# Reviewing a minibinder against a CHAT domain-containing protein

This site asks a binder to cover nonpolar side chains while also satisfying an exposed strand edge and nearby charges of both signs. The target is a CHAT domain-containing protein from Actinomycetes, possibly a single domain of it.

Target sequence: MDAELAFLSACSTSRGGVDLPDEAVHLAPSFQLAGFTHVIGTLWTVSDRIARRLTEGFYAALREDADLGRPFDPALALHHPVRELREELLPAPHLWAAHVHIGP

Starting minibinder, 89 residues: QHITINLPDENGNDLFIIIRHKSMSIMIKLARKLVKAAAESPDILGKIERVKEEFAKENGLDPNDPDLQVKVAVAKTPEEVAAALEKIR

The two are predicted to dock like this:
């Protein structure tokens, strides 16, 4: 199941010394061809704090669904951390709605 | 293939937007335009069709292109989220 999901986040601090594209989501077709049916990607670069919060909340939601016998649904799981960040950052959706699900 | 976005409606409910098009690039560009429009206006739900029409014009697409689909659902409670998303898949 983990091999079916790719989480691609463009954040300002993760690099090996070269500028990375702001739009990790453009890599989604390549990952899907490699067998990652579901991709979470970013529409633009987000802060490390937002990326960390989103990632932690997303995987916590997936873990909870699995523990309760619910289907594997990354698009659904994504709404949990988005709602939490939205409540904290309300007037600026470009800060907390940058992560999108791509897949069936 | 499709892209799913979660945005607020004007009341803070979950607004799910699913974009479907044969081109990933087109889906990504529209998703960006919708999120940016939501930053400019609390009533993105009432403006989705206009945003889609403007997007099509800007990108040389037919505004009535049957291959460009935008579906929308609102979940007013956490219990409705799964059903709302499933309704538009």
């Amino acid at each position: 199941m983990d091999a079916e999901l790719a989480f691609l986040s463009a954040c300002s601090t993760s690099r090996g010394g070269v500028d990375l594209p702001d739009e990790a989501v453009h890599l989604a077709p390549s990952f899907q061809l490699a067998g990652f049916t579901h991709v979470i990607g970013t529409l633009w670069t987000v802060s490390d704090r937002i990326a960390r919060r989103l990632t932690e909340g997303f995987y916590a939601a997936l873990r909870e669904d699995a523990d309760l016998g619910r289907p594997f649904d990354p698009a659904l799981a994504l709404h949990h951390p988005v709602r939490e960040l939205r409540e904290e950052l309300l007037p600026a959706p470009h800060l907390w709605a940058a992560h999108v699900h791509i897949g069936p | 293939q499709h892209i799913t976005i979660n945005l607020p409606d004007e009341n803070g409910n979950d607004l799910f937007i699913i974009i479907r098009h044969k081109s990933m690039s087109i889906m990504i560009k529209l998703a960006r335009k919708l999120v940016k429009a939501a930053a400019e206006s609390p009533d993105i739900l009432g403006k989705i069709e206009r945003v889609k029409e403007e997007f099509a014009k800007e990108n040389g697409l037919d505004p009535n292109d049957p291959d460009l689909q935008v579906k929308v659902a609102v979940a007013k409670t956490p219990e409705e989220v799964a059903a709302a998303l499933e309704k538009i898949r």

The binder's first strand pairs with a target strand, while its second strand and its first and third helices meet the surrounding surface. Each step mutates the best design so far, called the template. Every structure and outcome here is computed, and none is measured.

## Step 1: H2R

H2R leaves the prediction about level and is not kept. In the binder's first strand, histidine and arginine both pair with target Gly103 through the main chain and rest against Pro104. A further hydrogen bond shifts from the backbone of Gly103 to that of Pro104, apparently an even trade.

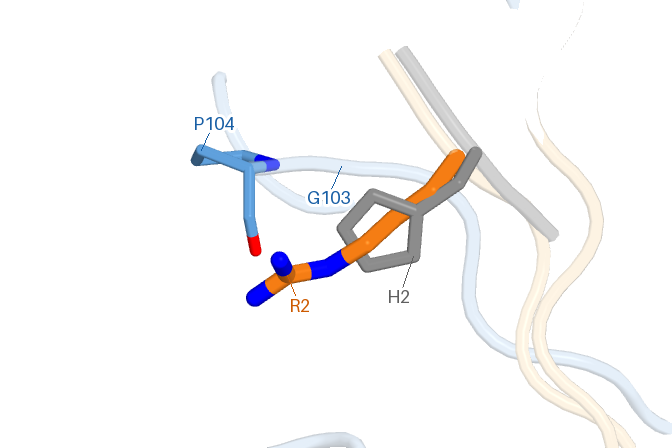
H2R beside target Gly103 and Pro104, with the old side chain gray, the new one orange and target residues blue. Here and below, any dashes link polar atoms that lie close in one sampled model; only those that persist from model to model count as bonds in the text.

## Step 2: S25T

S25T makes no appreciable predicted difference, so the template stands. Neither serine nor threonine at this first-helix position holds a contact with the target, which probably leaves the extra methyl group nothing to contribute.

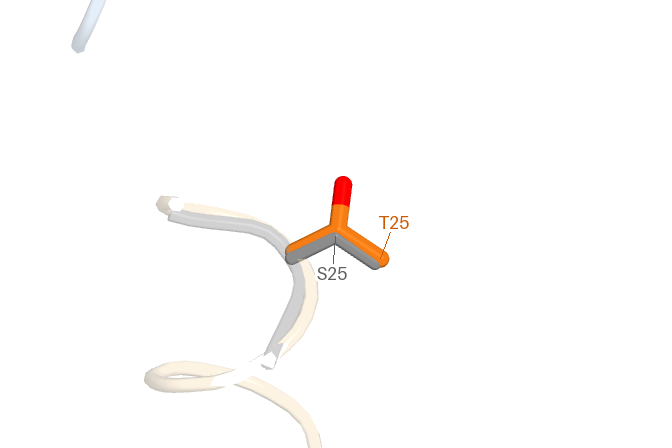
S25T, with no target residue near enough to draw.

## Step 3: I28T/K36L

I28T/K36L comes out even in the prediction and is set aside. In the first helix, threonine takes over isoleucine's contacts with target Val25 and His26, and leucine replaces lysine against target Trp44. Lysine's hydrocarbon stem may already give that ring what leucine offers.

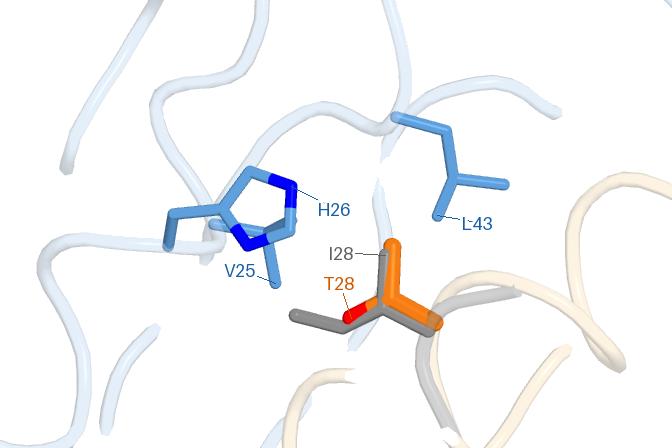
I28T with target Val25, His26 and Leu43.

## Step 4: A82F

A82F is expected neither to help nor to hurt, and alanine stays. That third-helix alanine sits against target Leu76, whereas phenylalanine only grazes target Asp73. The ring seems to find no nonpolar surface to cover.

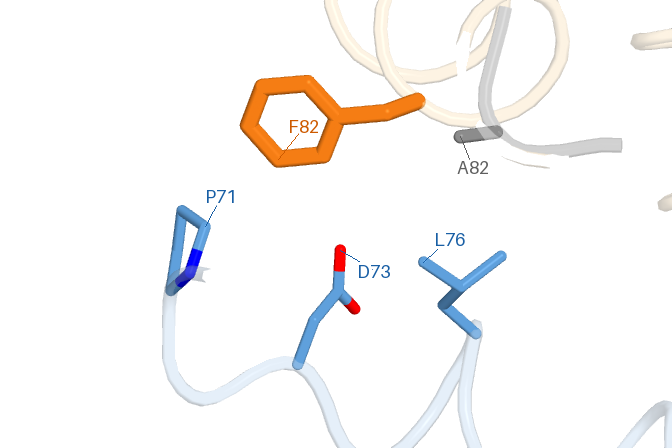
A82F with target Pro71, Asp73 and Leu76.

## Step 5: H2R/V81A

H2R/V81A is a predicted gain and becomes the template. Binder Arg2 again bonds to the backbone of target Pro104. In the third helix, Ala81 keeps valine's contact with target His79 but gives up Leu76. Binder Thr4, Asn6 and Val35 gain contacts with target Ala75, His79 and Leu43, respectively.

The smaller side chain may let the binder settle differently. H2R alone is neutral, but V81A is not tried alone, so the gain could need both.

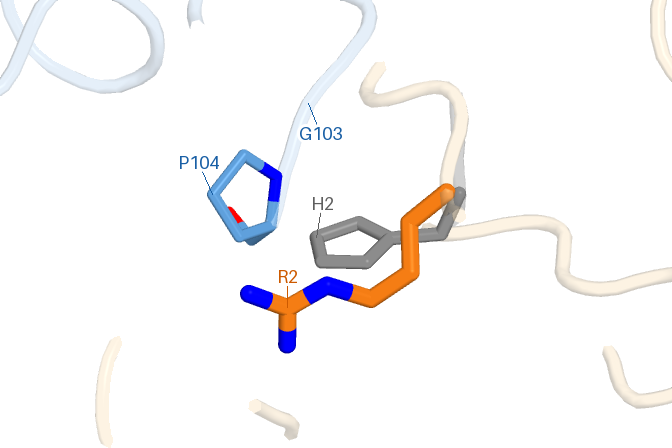
H2R, one mutation of the pair, with target Gly103 and Pro104.

## Step 6: I3Q/N11E

I3Q/N11E falls behind in the prediction and is dropped. Binder Gln3 still lies on target Val100 and Ile102, but brings a polar amide to a nonpolar patch, a plausible cost. In a binder loop, Glu11 loses asparagine's faint contact with target Arg86. Either mutation could be responsible.

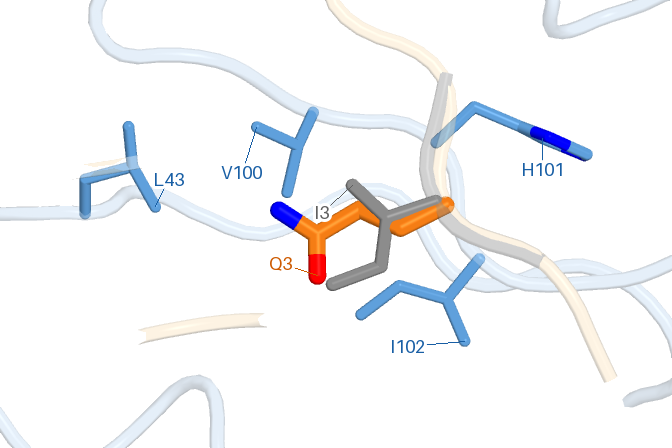
I3Q with target Leu43, Val100, His101 and Ile102.

## Step 7: N6G

With N6G the design is less likely to bind, by the model, so asparagine stays. Binder Asn6 hydrogen-bonds to the backbone of target Ala75 and lies against Leu78 and His79, while glycine merely brushes target Val82. Removing the side chain probably leaves a gap and may loosen the strand.

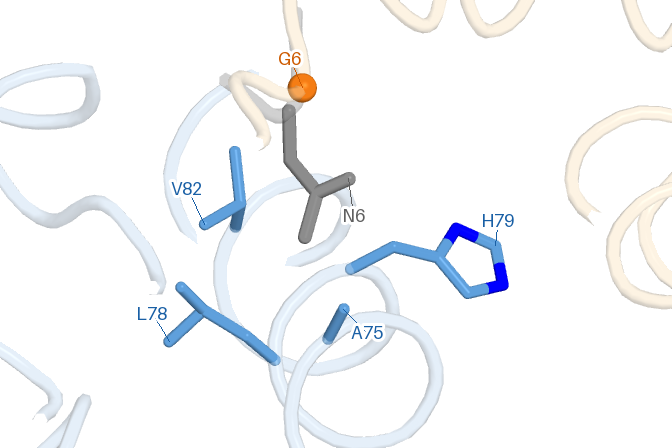
N6G with target Ala75, Leu78, His79 and Val82.

## Step 8: A81T

A81T ties with the template in the prediction and is not adopted. Threonine keeps target His79 and regains Leu76, while the binder's first helix loses contacts with target Leu43 and His94. Since a branched residue is tolerated here, simply withdrawing from Leu76 is unlikely to explain step 5.

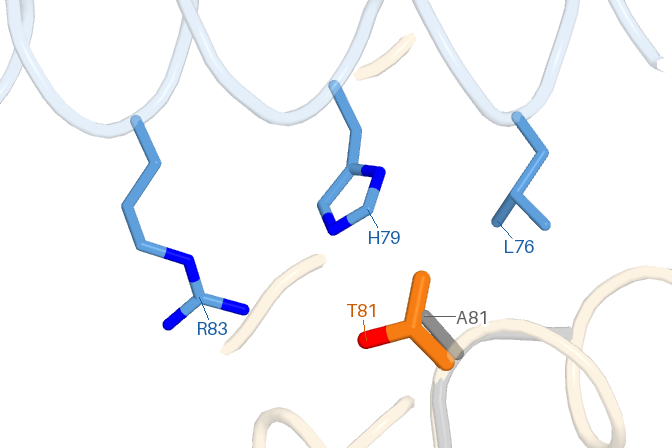
A81T with target Leu76, His79 and Arg83.

## Step 9: P78S

The prediction hardly moves with P78S, and proline remains. This third-helix proline only skims target His79 and Arg83, whereas serine contacts His79 and hydrogen-bonds to it. The new bond may only repay the cost of taking both groups away from water.

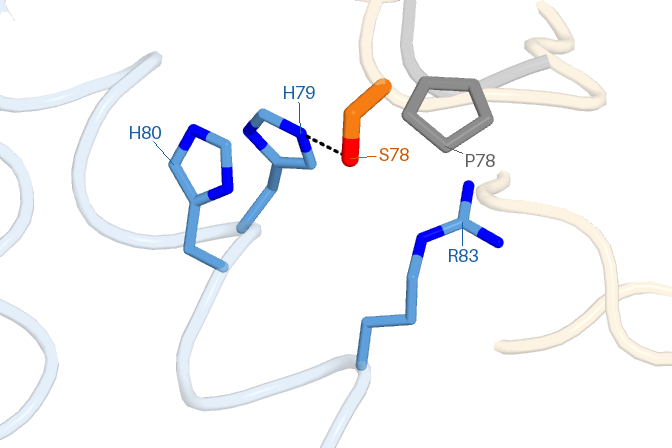
P78S with target His79, His80 and Arg83.

## Step 10: R2Y/A31E

R2Y/A31E is a large predicted loss and is discarded. Binder Tyr2 keeps the strand pairing but loses the hydrogen bond to target Pro104. In the first helix, Glu31 puts a carboxylate against target Leu43 and Val100, where alanine offers Leu43 a methyl group. Neighboring binder Arg32 loses its bond to the Leu43 backbone and its contact with target Trp44.

Burying a charge is a likely cause, although neither mutation is isolated.

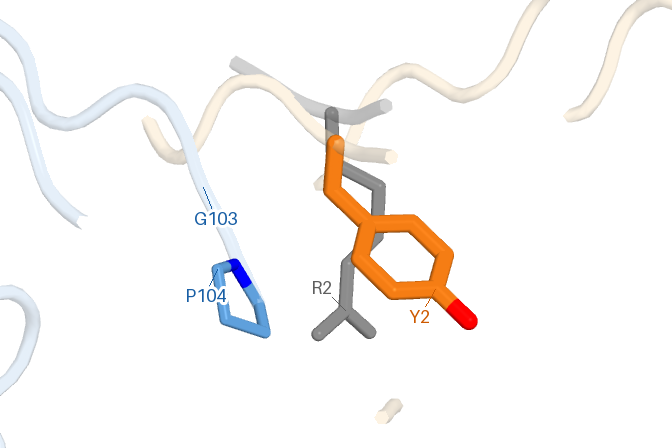
R2Y with target Gly103 and Pro104.

## Step 11: I3L/N6L

I3L/N6L is neutral in the prediction, leaving the template unchanged. Binder Leu3 covers target Val100 and Ile102 as isoleucine does. Binder Leu6 gives up the hydrogen bond to target Ala75 but reaches Val82 as well as Leu78 and His79. Added nonpolar contact may offset the missing bond.

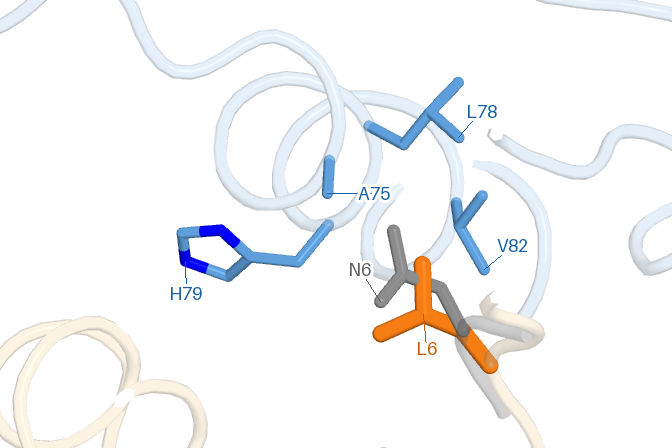
N6L with target Ala75, Leu78, His79 and Val82.

## Step 12: T4Y

T4Y brings no clear predicted change and is not retained. Tyrosine keeps this strand position's pairing with target His101 and contact with Ala75, and adds packing against His101 and Pro104. It also bonds to the Pro104 backbone, but binder Arg2 loses its own bond there, so the effects may cancel.

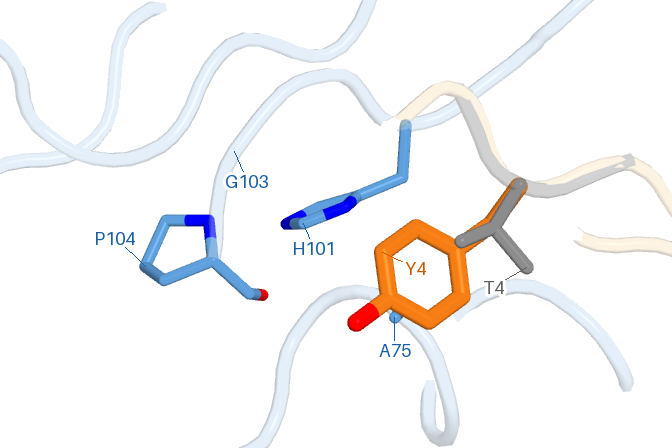
T4Y with target Ala75, His101, Gly103 and Pro104.

## Step 13: E10D

E10D is expected to help and joins the template. In this binder loop, glutamate has a backbone hydrogen bond to target Arg86, whereas aspartate forms a salt bridge with it. The shorter side chain seems to place the charge better. Binder Leu7 also gains contact with target Trp96, and binder Pro8 gains a backbone hydrogen bond to Arg86.

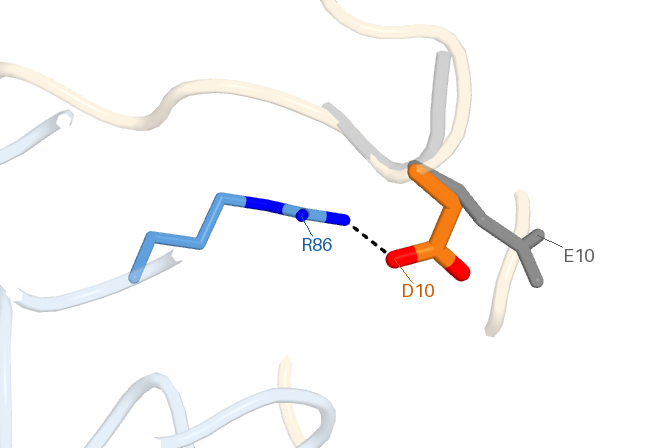
E10D with target Arg86.

## Step 14: P8I

P8I comes out ahead in the prediction and is carried forward. Isoleucine keeps proline's packing against target Arg83, Arg86 and Trp96, but loses Val82 and the backbone bond to Arg86. Binder Asp10 also loses its salt bridge.

These contacts do not explain the gain. One possibility is that a beta-branched residue suits the first strand better than proline does.

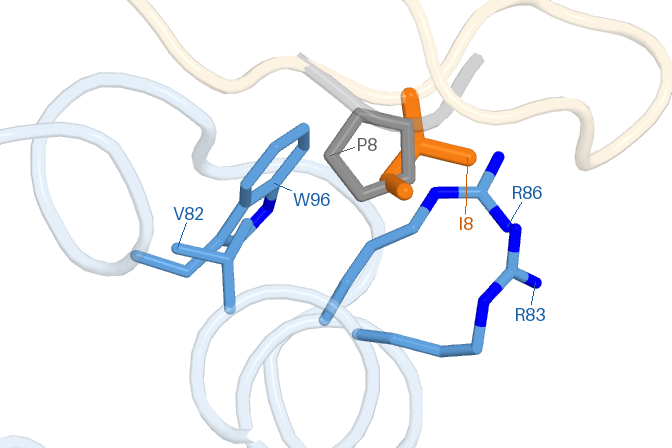
P8I with target Val82, Arg83, Arg86 and Trp96.

## Step 15: I3Y

I3Y is expected to hurt, so isoleucine stays. Tyrosine still covers target Val100 and Ile102, but binder Met24 loses Ile102, binder Val35 loses target Leu43, and binder Asn6 loses its bond to target Ala75. Despite some new contacts elsewhere, the ring appears too bulky for this patch.

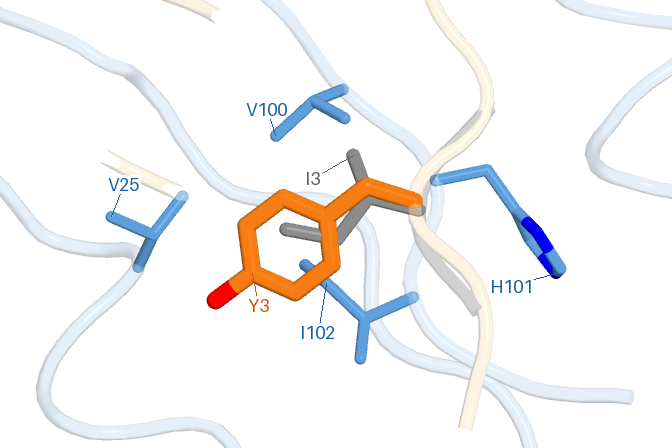
I3Y with target Val25, Val100, His101 and Ile102.

## Step 16: T4Y/I8W

T4Y/I8W lands far behind in the prediction and is rejected. Binder Tyr4 repeats its contacts from step 12. Binder Trp8 stays against target Arg83 and Arg86 but loses Trp96, while binder Asn6 and Gly12 lose hydrogen bonds to target Ala75 and Arg83. Because T4Y is neutral on an earlier template, suspicion falls on tryptophan's bulk, though a joint effect remains possible.

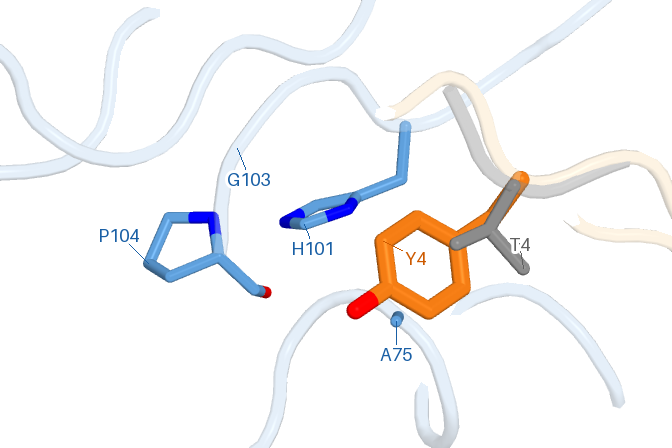
T4Y, one mutation of the pair, with target Ala75, His101, Gly103 and Pro104.

## Step 17: D9S/V35D

By the model, D9S/V35D is much less likely to bind, and the template holds. Binder Ser9 preserves aspartate's backbone bond to target Arg86. In the first helix, Asp35 replaces valine against target Leu43 and Trp44 and also reaches Ala97, while binder Arg32 and Ala38 lose contact with target Trp44 and Pro93. Stripping water from a carboxylate on this nonpolar surface is the likelier cost, but D9S cannot be cleared.

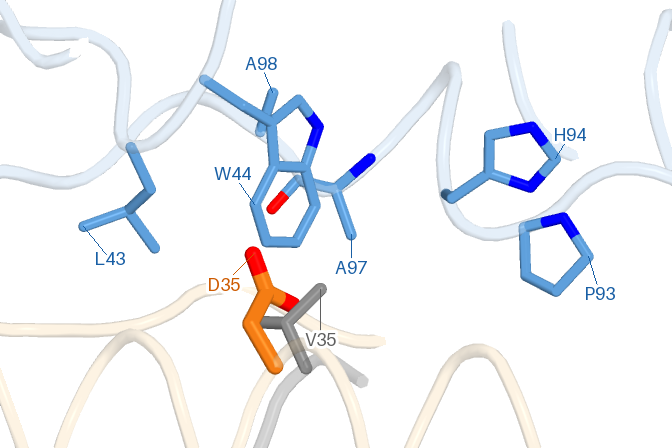
V35D with target Leu43, Trp44, Pro93, His94, Ala97 and Ala98.

## Step 18: A82D

A82D yields neither a predicted gain nor a loss and is left out. Aspartate rests on target Leu76, which alanine now scarcely reaches, but both it and binder Glu86 sit near the like charge of target Asp73. Closer contact and repulsion may balance, or water may screen the charges.

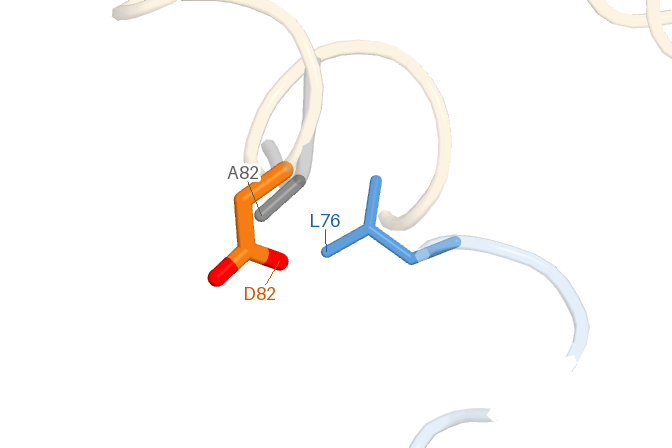
A82D with target Leu76.

## Step 19: N6M

N6M gives a predicted loss and is not kept. Methionine retains the contacts with target Leu78, His79 and Val82 but loses the bond to Ala75, and binder Arg32 loses its salt bridge to target Glu23. Leucine also lacks the Ala75 bond in the neutral I3L/N6L pair, so that bond is probably not the whole explanation. Methionine's flexibility may add to the cost.

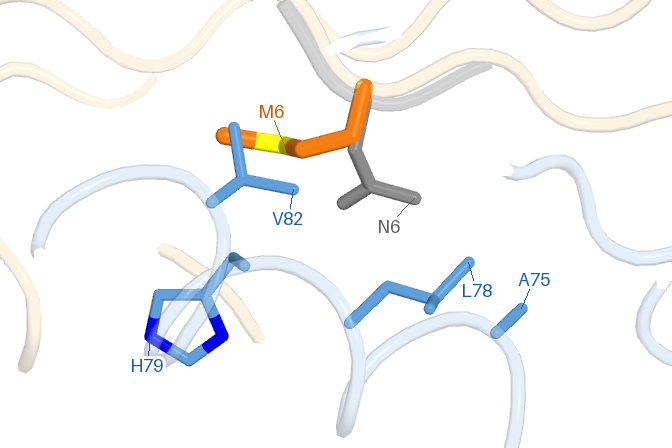
N6M with target Ala75, Leu78, His79 and Val82.

## The resulting design

The best design carries H2R/P8I/E10D/V81A, from steps 5, 13 and 14. It comes out far ahead of the start in the prediction, and its interface is modelled with confidence.

Final sequence: QRITINLIDDNGNDLFIIIRHKSMSIMIKLARKLVKAAAESPDILGKIERVKEEFAKENGLDPNDPDLQVKVAVAKTPEEAAAALEKIR

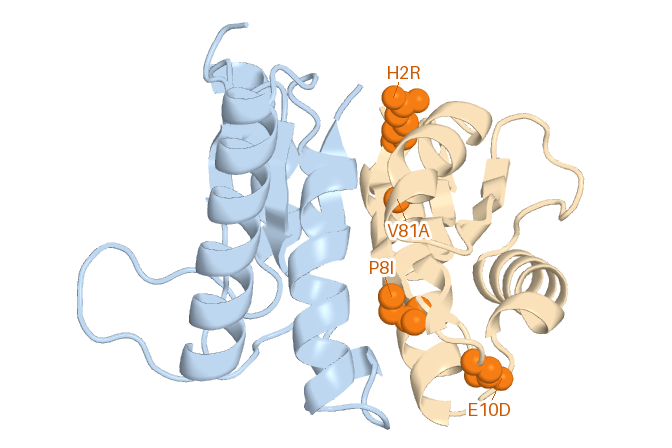
The final complex, with the target pale blue, the binder pale orange and side chains that differ from the start as orange spheres.

## What this target wants

The predictions favor a binder strand whose positions 2 and 4 pair with target Gly103 and His101. Along it, they favor isoleucine or possibly leucine at 3 over target Val100 and Ile102, asparagine at 6 reaching the target Ala75 backbone, and isoleucine at 8 against target Trp96. Aspartate is preferred to glutamate at binder position 10, although its salt bridge does not persist. Binder Arg2 and Ala81 are favored as a pair.

In the first helix, small nonpolar Ala31 and Val35 suit the target's Leu43 and Trp44 surface. The final model also has salt bridges from binder Asp14, Arg32 and Arg89 to target Arg83, Glu23 and Asp73, respectively, though no step tests them directly. Binder positions 25, 28, 36, 78 and 82 tolerate the mutations tried without benefit.

The predictions argue against tyrosine at binder position 3 and glycine or methionine at 6. With less certainty, because the evidence comes from paired mutations, they also argue against glutamine at 3, tryptophan at 8 and acidic side chains at 31 or 35.